# Edits to a minibinder against a Mesorhizobium AsnC/Lrp protein

The binder covered an exposed β-strand of the target, the loops at either end and a neighbouring helix. The target was an AsnC/Lrp ligand-binding-domain transcription regulator from Mesorhizobium, possibly a single domain of it, and the binder had 72 residues. All structures and outcomes were computed, and none was confirmed by experiment.

Target sequence: MTVRSSIGRDDKARWMRPSVATKIPIWIELEALTAGAVELFERSLQQHPEIEECYTVAGNPDYLLFVSVTAMQEFESLHRNVLSKLPGVRKIRTEFLLRRVLLRAFPD

Starting binder: MPRRKALLFRLPGDRFALAIMKGGVLTMPDGPKITEEELEAEAASLDLEIEYYDADSYAEAHDIAVEELEGQ

Predicted structure:
């Protein structure tokens, strides 16, 4: 009948391992796309080095941000204290990538 | 066939977050200007059945959503 998931709560190894920084994509929708609103939002990003990358996006939503965190508590703090307070932000859509299917390494 | 589900969380401060699992990606829409009604409309547009939760934090909502939506 059912595959019971016992992994999350009973798998203490997942939560006890040292965390590697996880890159999280975040889609941002602004209240308005006037030149002033865009300038204010983009300028504010410079004050938050936790935001590693930001791209303008054609269509909807308006921006794609990438941040790196080592734990969900760190992300919640960033989400509450930084992302939710960026000027003109209406909607935030965070994508939690659960399984890395492929990662190519670049030469050091 | 039962519809796939989305979780709609009420958070402290009358904030709301939606959780949707698609292709092994947990997506959590929320925002300082997002209403519960807007999130309900988003779930409906994707033909998802909403289950309602209260959570004490965004992190708790995330953890519940991972467990409840795993395998969808």
């Amino acid at each position: 009948m059912t595959v019971r998931s016992s992994i999350g709560r009973d798998d203490k190894a997942r939560w006890m391992r040292p965390s590697v920084a996880t890159k999280i994509p975040i889609w941002i929708e602004l209240e308005a796309l006037t030149a002033g609103a865009v300038e204010l939002f983009e300028r504010s990003l410079q004050q938050h080095p936790e935001i590693e990358e930001c791209y303008t996006v054609a269509g909807n939503p308006d921006y794609l941000l990438f941040v790196s965190v080592t734990a969900m508590q760190e992300f919640e703090s960033l989400h509450r204290n930084v992302l939710s307070k960026l000027p003109g932000v209406r909607k935030i859509r965070t994508e939690f990538l659960l399984r890395r299917v492929l990662l190519r390494a670049f030469p050091d | 066939m039962p519809r796939r589900k989305a979780l709609l969380f009420r958070l402290p401060g009358d904030r709301f977050a939606l959780a949707i699992m698609k292709g092994g990606v947990l997506t959590m829409p929320d925002g300082p200007k997002i209403t519960e009604e807007e999130l309900e409309a988003e779930a409906a547009s994707l033909d998802l059945e909403i289950e309602y939760y209260d959570a004490d934090s965004y992190a708790e909502a995330h953890d519940i959503a991972v467990e409840e939506l795993e395998g969808q």

In the starting model, the binder's third strand paired with the target strand through backbone hydrogen bonds to target Ile92, Thr94 and Phe96. The binder's second helix lay against target Met72, Phe75, Glu76 and His79. Each variant was made from, and compared with, the best design so far, called the parent sequence.

(1) Valine 25 to isoleucine and valine 66 to leucine yielded a predicted tighter binder. Ile25, in the pairing strand, still packed against target Glu95 and Leu97. Leu66, in the second helix, reached target Leu98, which valine had not steadily touched. Added nonpolar contact plausibly helped, though neither edit was tested alone. Both were carried forward.

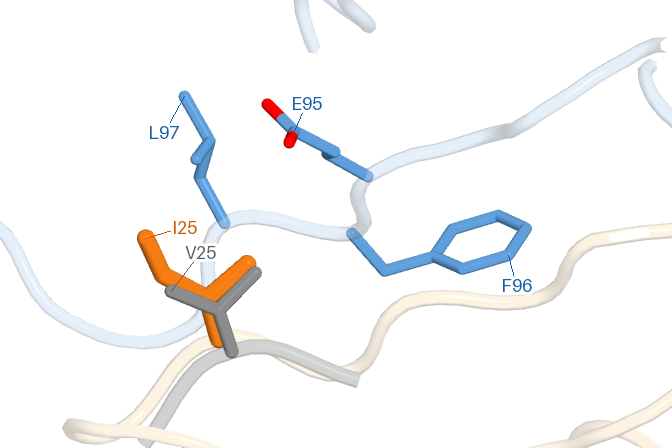
Valine 25 to isoleucine beside target Glu95 and Leu97, with the old side chain gray, the new one orange and target residues blue. In every panel, a dashed line is a polar contact in that particular model; some don't hold up in repeat predictions, and the text doesn't count them.

(2) Leucine 26 to glutamate with aspartate 30 to phenylalanine was modelled as a much worse binder, with no reliable placement on the target. Leu26 had packed against target Phe96, and Asp30 had hydrogen-bonded to target His79. A charge against an aromatic ring, or the loss of a polar partner, may have unsettled the strand. The parent sequence stood.

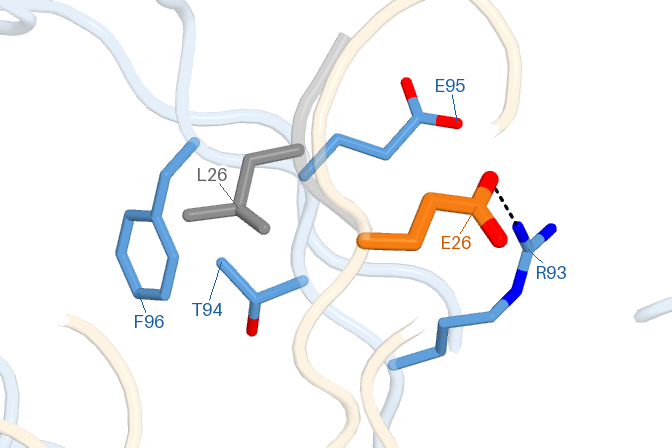
Leucine 26 to glutamate near target Thr94 and Phe96.

(3) With threonine 27 to isoleucine and tyrosine 58, histidine 62 and aspartate 63 each to glutamate, predicted binding was far weaker than for the parent sequence. The complex became uncertain. Tyr58 and His62 had both covered target Met72 and Phe96, a nonpolar patch that carboxylates would be expected to suit poorly.

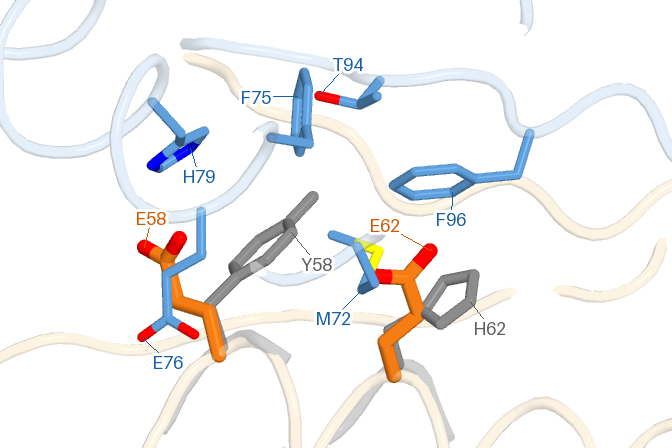
Tyrosine 58 and histidine 62 to glutamate, overlaid on the parent pose near target Met72, Phe75 and Phe96.

(4) Glycine 24, proline 29 and aspartate 30 each to alanine, plus tyrosine 58 to tryptophan, yielded a much looser predicted binder. Trp58 kept target Phe75, His79 and Phe96 but lost Met72 and Glu76, suggesting that the larger ring fitted less well. Ala30 retained its backbone pairing but could not hydrogen-bond to target His79. New contacts from Ala24 and Leu26 to target Leu98 evidently did not compensate.

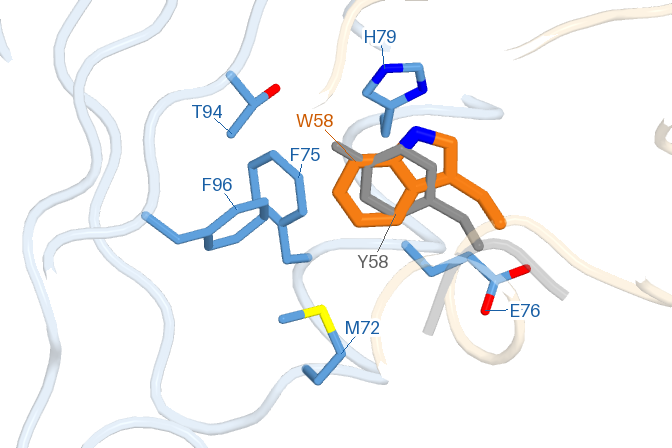
Tyrosine 58 to tryptophan among target Met72, Phe75, Glu76 and His79.

(5) Threonine 27 to histidine, methionine 28 to serine, proline 32 to aspartate and isoleucine 34 to tyrosine made a far worse binder in the prediction. No dependable pose emerged. Met28 had packed on target Phe96, Pro32 on target Val89, and Thr27 and Ile34 on the strand's arginine and lysine side chains. Small polar residues at 28 and 32 probably gave up useful nonpolar contact.

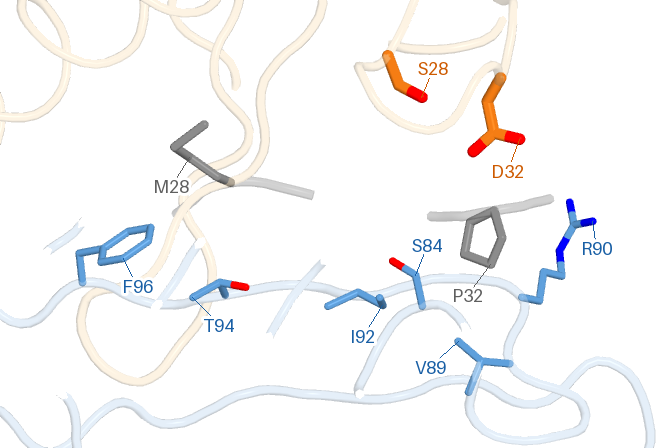
Proline 32 to aspartate and methionine 28 to serine, overlaid on the parent pose near target Val89 and Phe96.

(6) The variant with threonine 27 to valine and glutamate 38 to glutamine was predicted to bind far more weakly than the parent sequence. It could not be placed with confidence. Thr27, which had rested against target Arg93, lost its hydroxyl, and Glu38 lost the charge behind its salt bridge to target Arg90. These modest changes did not readily explain so large a decline.

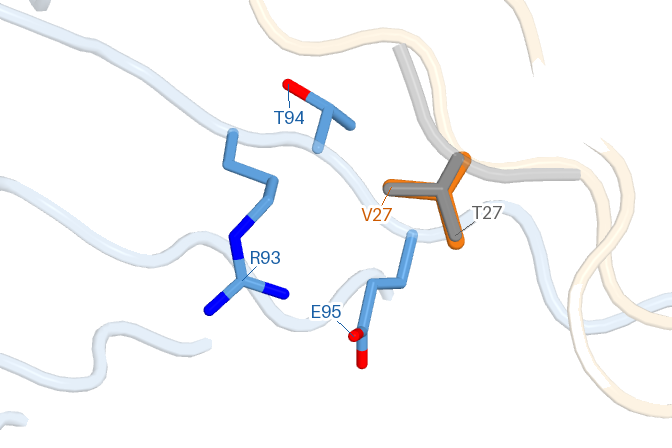
Threonine 27 to valine, overlaid on the parent pose beside target Arg93 and Glu95.

(7) Leucine 26 to isoleucine, proline 32 to serine, aspartate 54 to glutamate and leucine 66 to methionine yielded a much looser modelled binder, with an unresolved pose. The residues replaced at 26, 32 and 66 had packed on target Phe96, Val89 and Leu98, respectively. Isoleucine branches closer to the backbone and serine makes a loop more flexible, so either may have disturbed the fit.

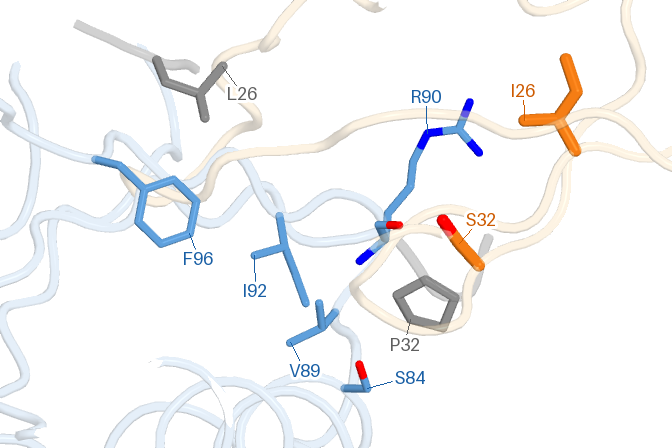
Proline 32 to serine and leucine 26 to isoleucine, overlaid on the parent pose near target Val89 and Phe96.

(8) Methionine 21 to leucine with alanine 59 to glycine was computed to be much worse, leaving the binding mode undefined. Met21 had touched target Leu98, while Ala59 had packed on and hydrogen-bonded to target Glu76. Glycine may have loosened the second helix, although the leucine could equally have been responsible.

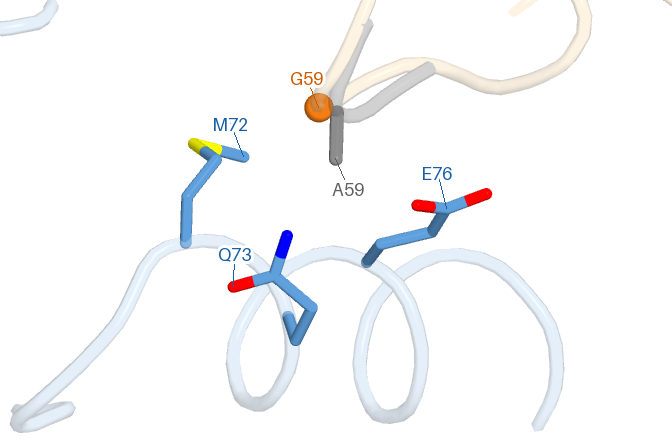
Alanine 59 to glycine, overlaid on the parent pose near target Met72 and Glu76.

(9) For proline 32 to phenylalanine, lysine 33 to arginine, glutamate 38 to glutamine and glutamate 67 to aspartate, predicted binding fell far below that of the parent sequence. Phe32 exchanged target Val89 for His79, Leu83, Ser84 and Ile92. Arg33 formed a salt bridge with target Glu31, but positions 33, 34 and 38 all lost target Arg90. The bulky ring may have displaced the loop, so its new contacts brought no net benefit.

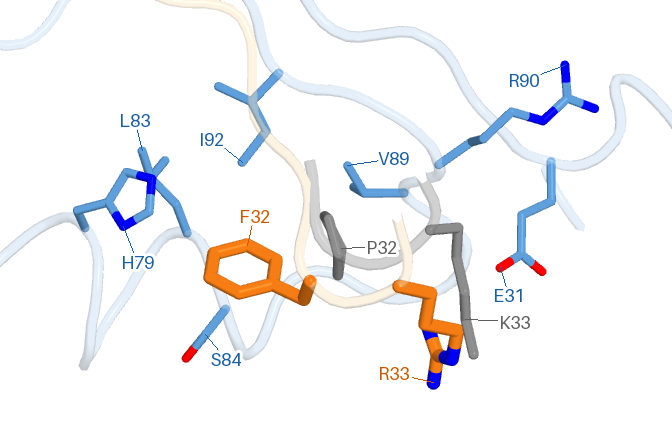
Proline 32 to phenylalanine and lysine 33 to arginine near target Glu31, Ser84 and Arg90.

(10) Glutamate 38 to aspartate, tyrosine 58 to glutamate, leucine 66 to proline and glutamate 68 to asparagine yielded a far looser predicted binder. Glu58 only grazed the target helix where tyrosine had packed extensively. Pro66, a helix breaker, lost target Leu98, and contacts with target Arg90 also disappeared. Weakened packing by the second helix seemed the likeliest cause.

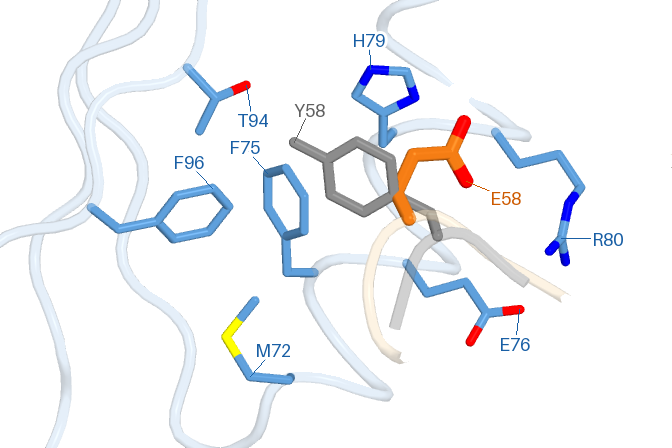
Tyrosine 58 to glutamate near target Phe75, Glu76, His79 and Arg80.

(11) Aspartate 30 to glutamine, glutamate 42 to alanine, aspartate 54 to tyrosine and glutamate 68 to glutamine gave a much poorer binder by prediction. Its position was uncertain. Asp30 had bonded to target His79 and Glu42 had formed a salt bridge with target Lys91, whereas the other two were peripheral. Removing acids that faced a basic surface plausibly contributed.

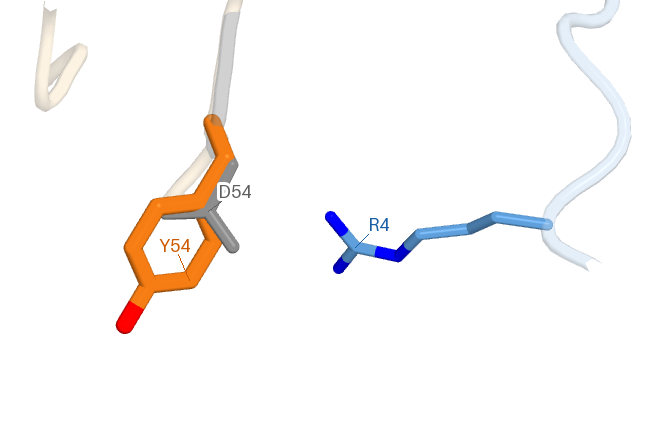
Aspartate 54 to tyrosine, overlaid on the parent pose near target Arg4.

(12) With leucine 26 to methionine, proline 29 to serine, isoleucine 34 to valine and tyrosine 58 to phenylalanine, the variant was predicted to bind about as well as the parent sequence. Met26 preserved the contacts with target Phe96. Phe58 kept most of tyrosine's packing, suggesting that the ring mattered more than the hydroxyl. Val34 retained target Lys91 but lost Arg90, and Glu38 gained a salt bridge to target Lys91. The edits were not carried forward.

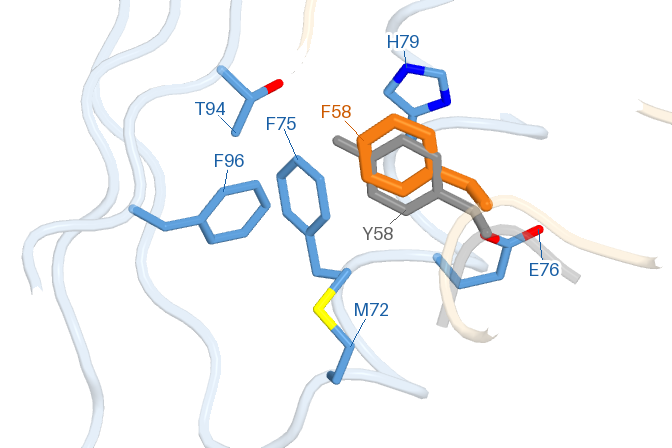
Tyrosine 58 to phenylalanine among target Met72, Phe75, His79 and Phe96.

(13) Isoleucine 25 to threonine with tyrosine 58 to leucine yielded a much looser computed binder that lacked a credible pose. Threonine offered less nonpolar surface to target Leu97. Leucine, although hydrophobic, may not have spanned the pocket between target Met72, Phe75 and Phe96 as a six-membered ring did.

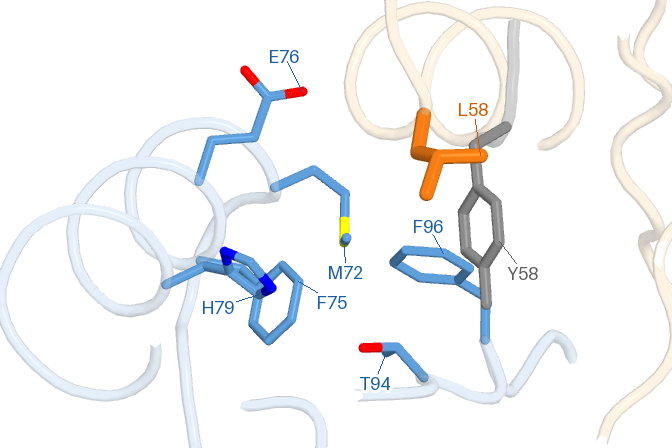
Tyrosine 58 to leucine near target Met72, Phe75 and Phe96.

(14) Lysine 33 to arginine, glutamate 42 to phenylalanine, serine 57 to arginine and alanine 59 to histidine were together predicted to be far worse. No trustworthy complex resulted. Phe42 could not replace the salt bridge to target Lys91, and histidine may have crowded target Glu76 where alanine had fitted closely.

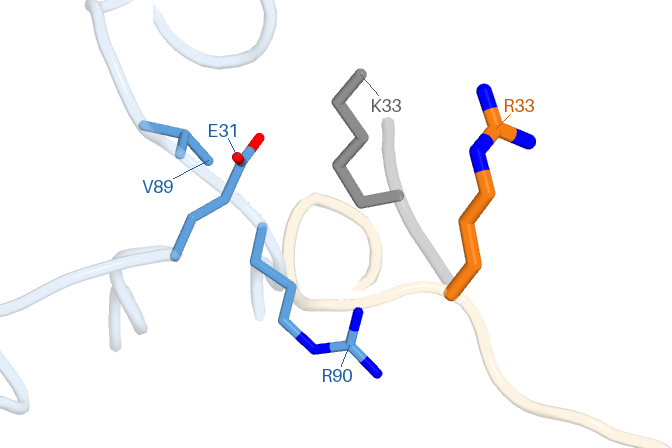
Lysine 33 to arginine, overlaid on the parent pose near target Glu31 and Arg90.

(15) Methionine 21 and glycine 31 each to phenylalanine, serine 57 to lysine and leucine 66 to glutamine left modelled binding far weaker than in the parent sequence. The pose was again unsettled. Gly31 had skimmed target Arg90, Lys91 and Ile92, perhaps leaving no room for a ring. Both Met21 and Leu66 had packed on target Leu98, which glutamine would probably suit less well.

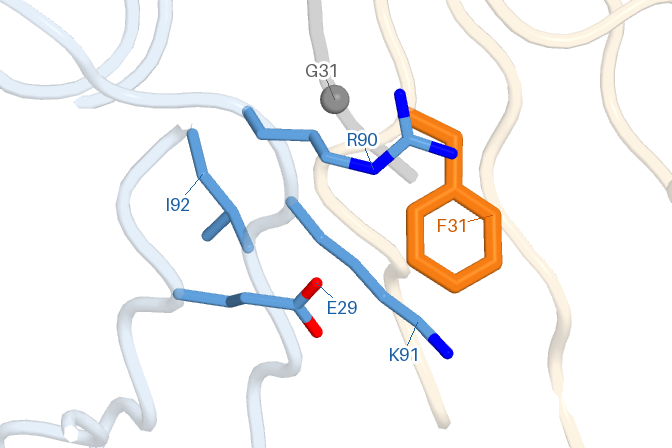
Glycine 31 to phenylalanine, overlaid on the parent pose near target Arg90, Lys91 and Ile92.

(16) Methionine 21 to leucine, leucine 26 to glutamine, lysine 33 to arginine and isoleucine 34 to valine yielded a far looser predicted binder with no clear placement. Val34 had been tolerated in variant 12. A polar amide facing target Phe96 was a plausible cause, but Leu21 and Arg33 had also appeared only in poorer variants.

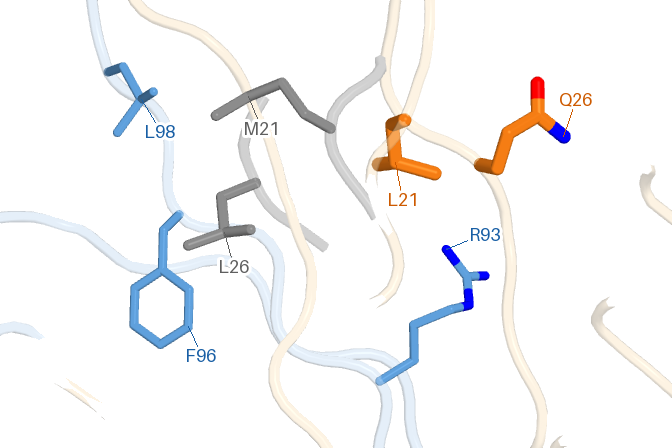
Leucine 26 to glutamine and methionine 21 to leucine, overlaid on the parent pose near target Phe96 and Leu98.

(17) Leucine 7 to valine, methionine 21 to lysine, proline 29 to phenylalanine and glutamate 38 to aspartate gave a better binder in the prediction. Phe29 packed against target Arg93, which proline had only brushed; aromatic rings often pair well with arginine. Lys21 kept target Leu98, and Val7 made no steady target contact. Gly24 gained a backbone hydrogen bond to target Leu98, and Pro32 reached target Ser84. These gains apparently outweighed Lys33 and Asp38 losing target Arg90. No edit could be credited alone, and all four were carried forward.

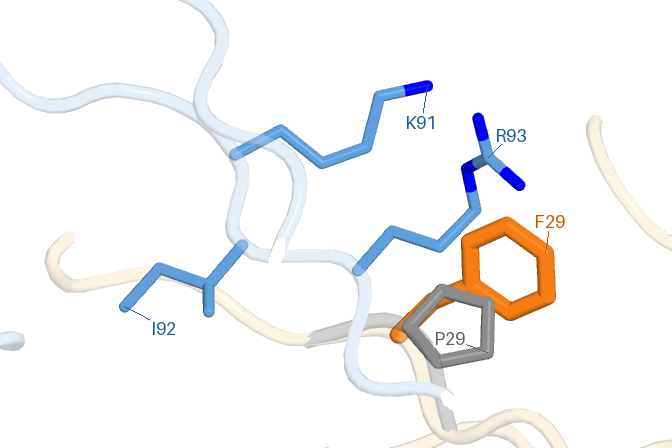
Proline 29 to phenylalanine beside target Lys91, Ile92 and Arg93.

(18) The variant with arginine 15 to tryptophan, glycine 24 to proline, phenylalanine 29 to arginine and glutamate 42 to methionine was predicted to bind more weakly than the new parent sequence. Trp15 added packing on target His79 and Ser84, and Pro24 kept the backbone bond to target Leu98. However, Arg29 placed a positive charge beside target Arg93, and Met42 lost the salt bridge to target Lys91, so poorer electrostatics probably explained the decline.

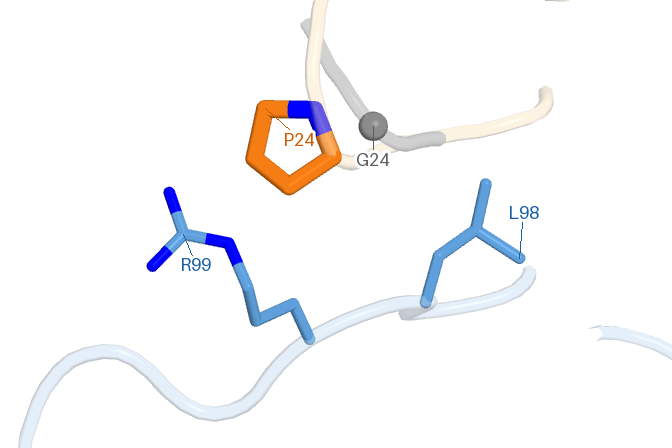
Glycine 24 to proline beside target Leu98 and Arg99.

Variant 17 was the best design overall. It combined the edits of variants 1 and 17, had a confidently modelled interface and was predicted to bind far better than the starting binder.

Final binder: MPRRKAVLFRLPGDRFALAIKKGGILTMFDGPKITEEDLEAEAASLDLEIEYYDADSYAEAHDIALEELEGQ

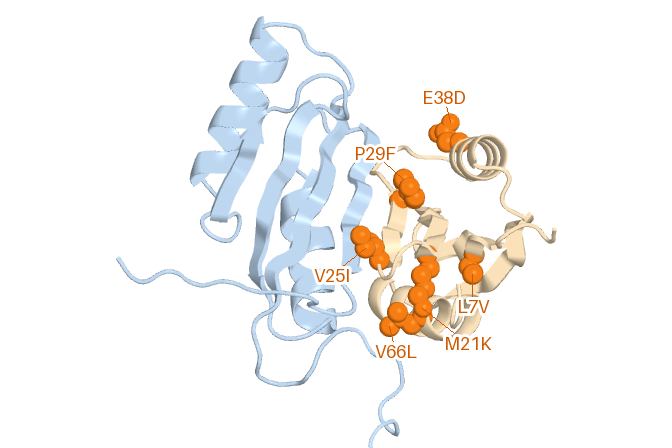
The final complex, with the target pale blue, the binder pale orange and side chains that differ from the start as orange spheres.

The predictions favored a binder whose residues 24 to 30 paired with the target backbone from Ile92 to Leu98. Nonpolar side chains suited this region: isoleucine at 25 against target Leu97, leucine or methionine at 26 and methionine at 28 against target Phe96, and leucine at 66 against target Leu98. Position 58 appeared to need tyrosine or phenylalanine for the pocket around target Met72, Phe75 and Phe96, supported by His62 and a small Ala59. The best design also placed Thr27 and Phe29 against target Arg93, Asp30 by target His79, Lys33 by target Glu31 and Glu42 by target Lys91, while keeping Gly31 and Pro32 in the loop. The salt bridge from position 38 to target Arg90 appeared dispensable.

The predictions disfavored polar residues against target Phe96, glutamate, leucine or tryptophan at 58, positive charge beside target Arg93, and glycine or proline in the second helix. Because every variant combined several edits, these preferences remained inferences.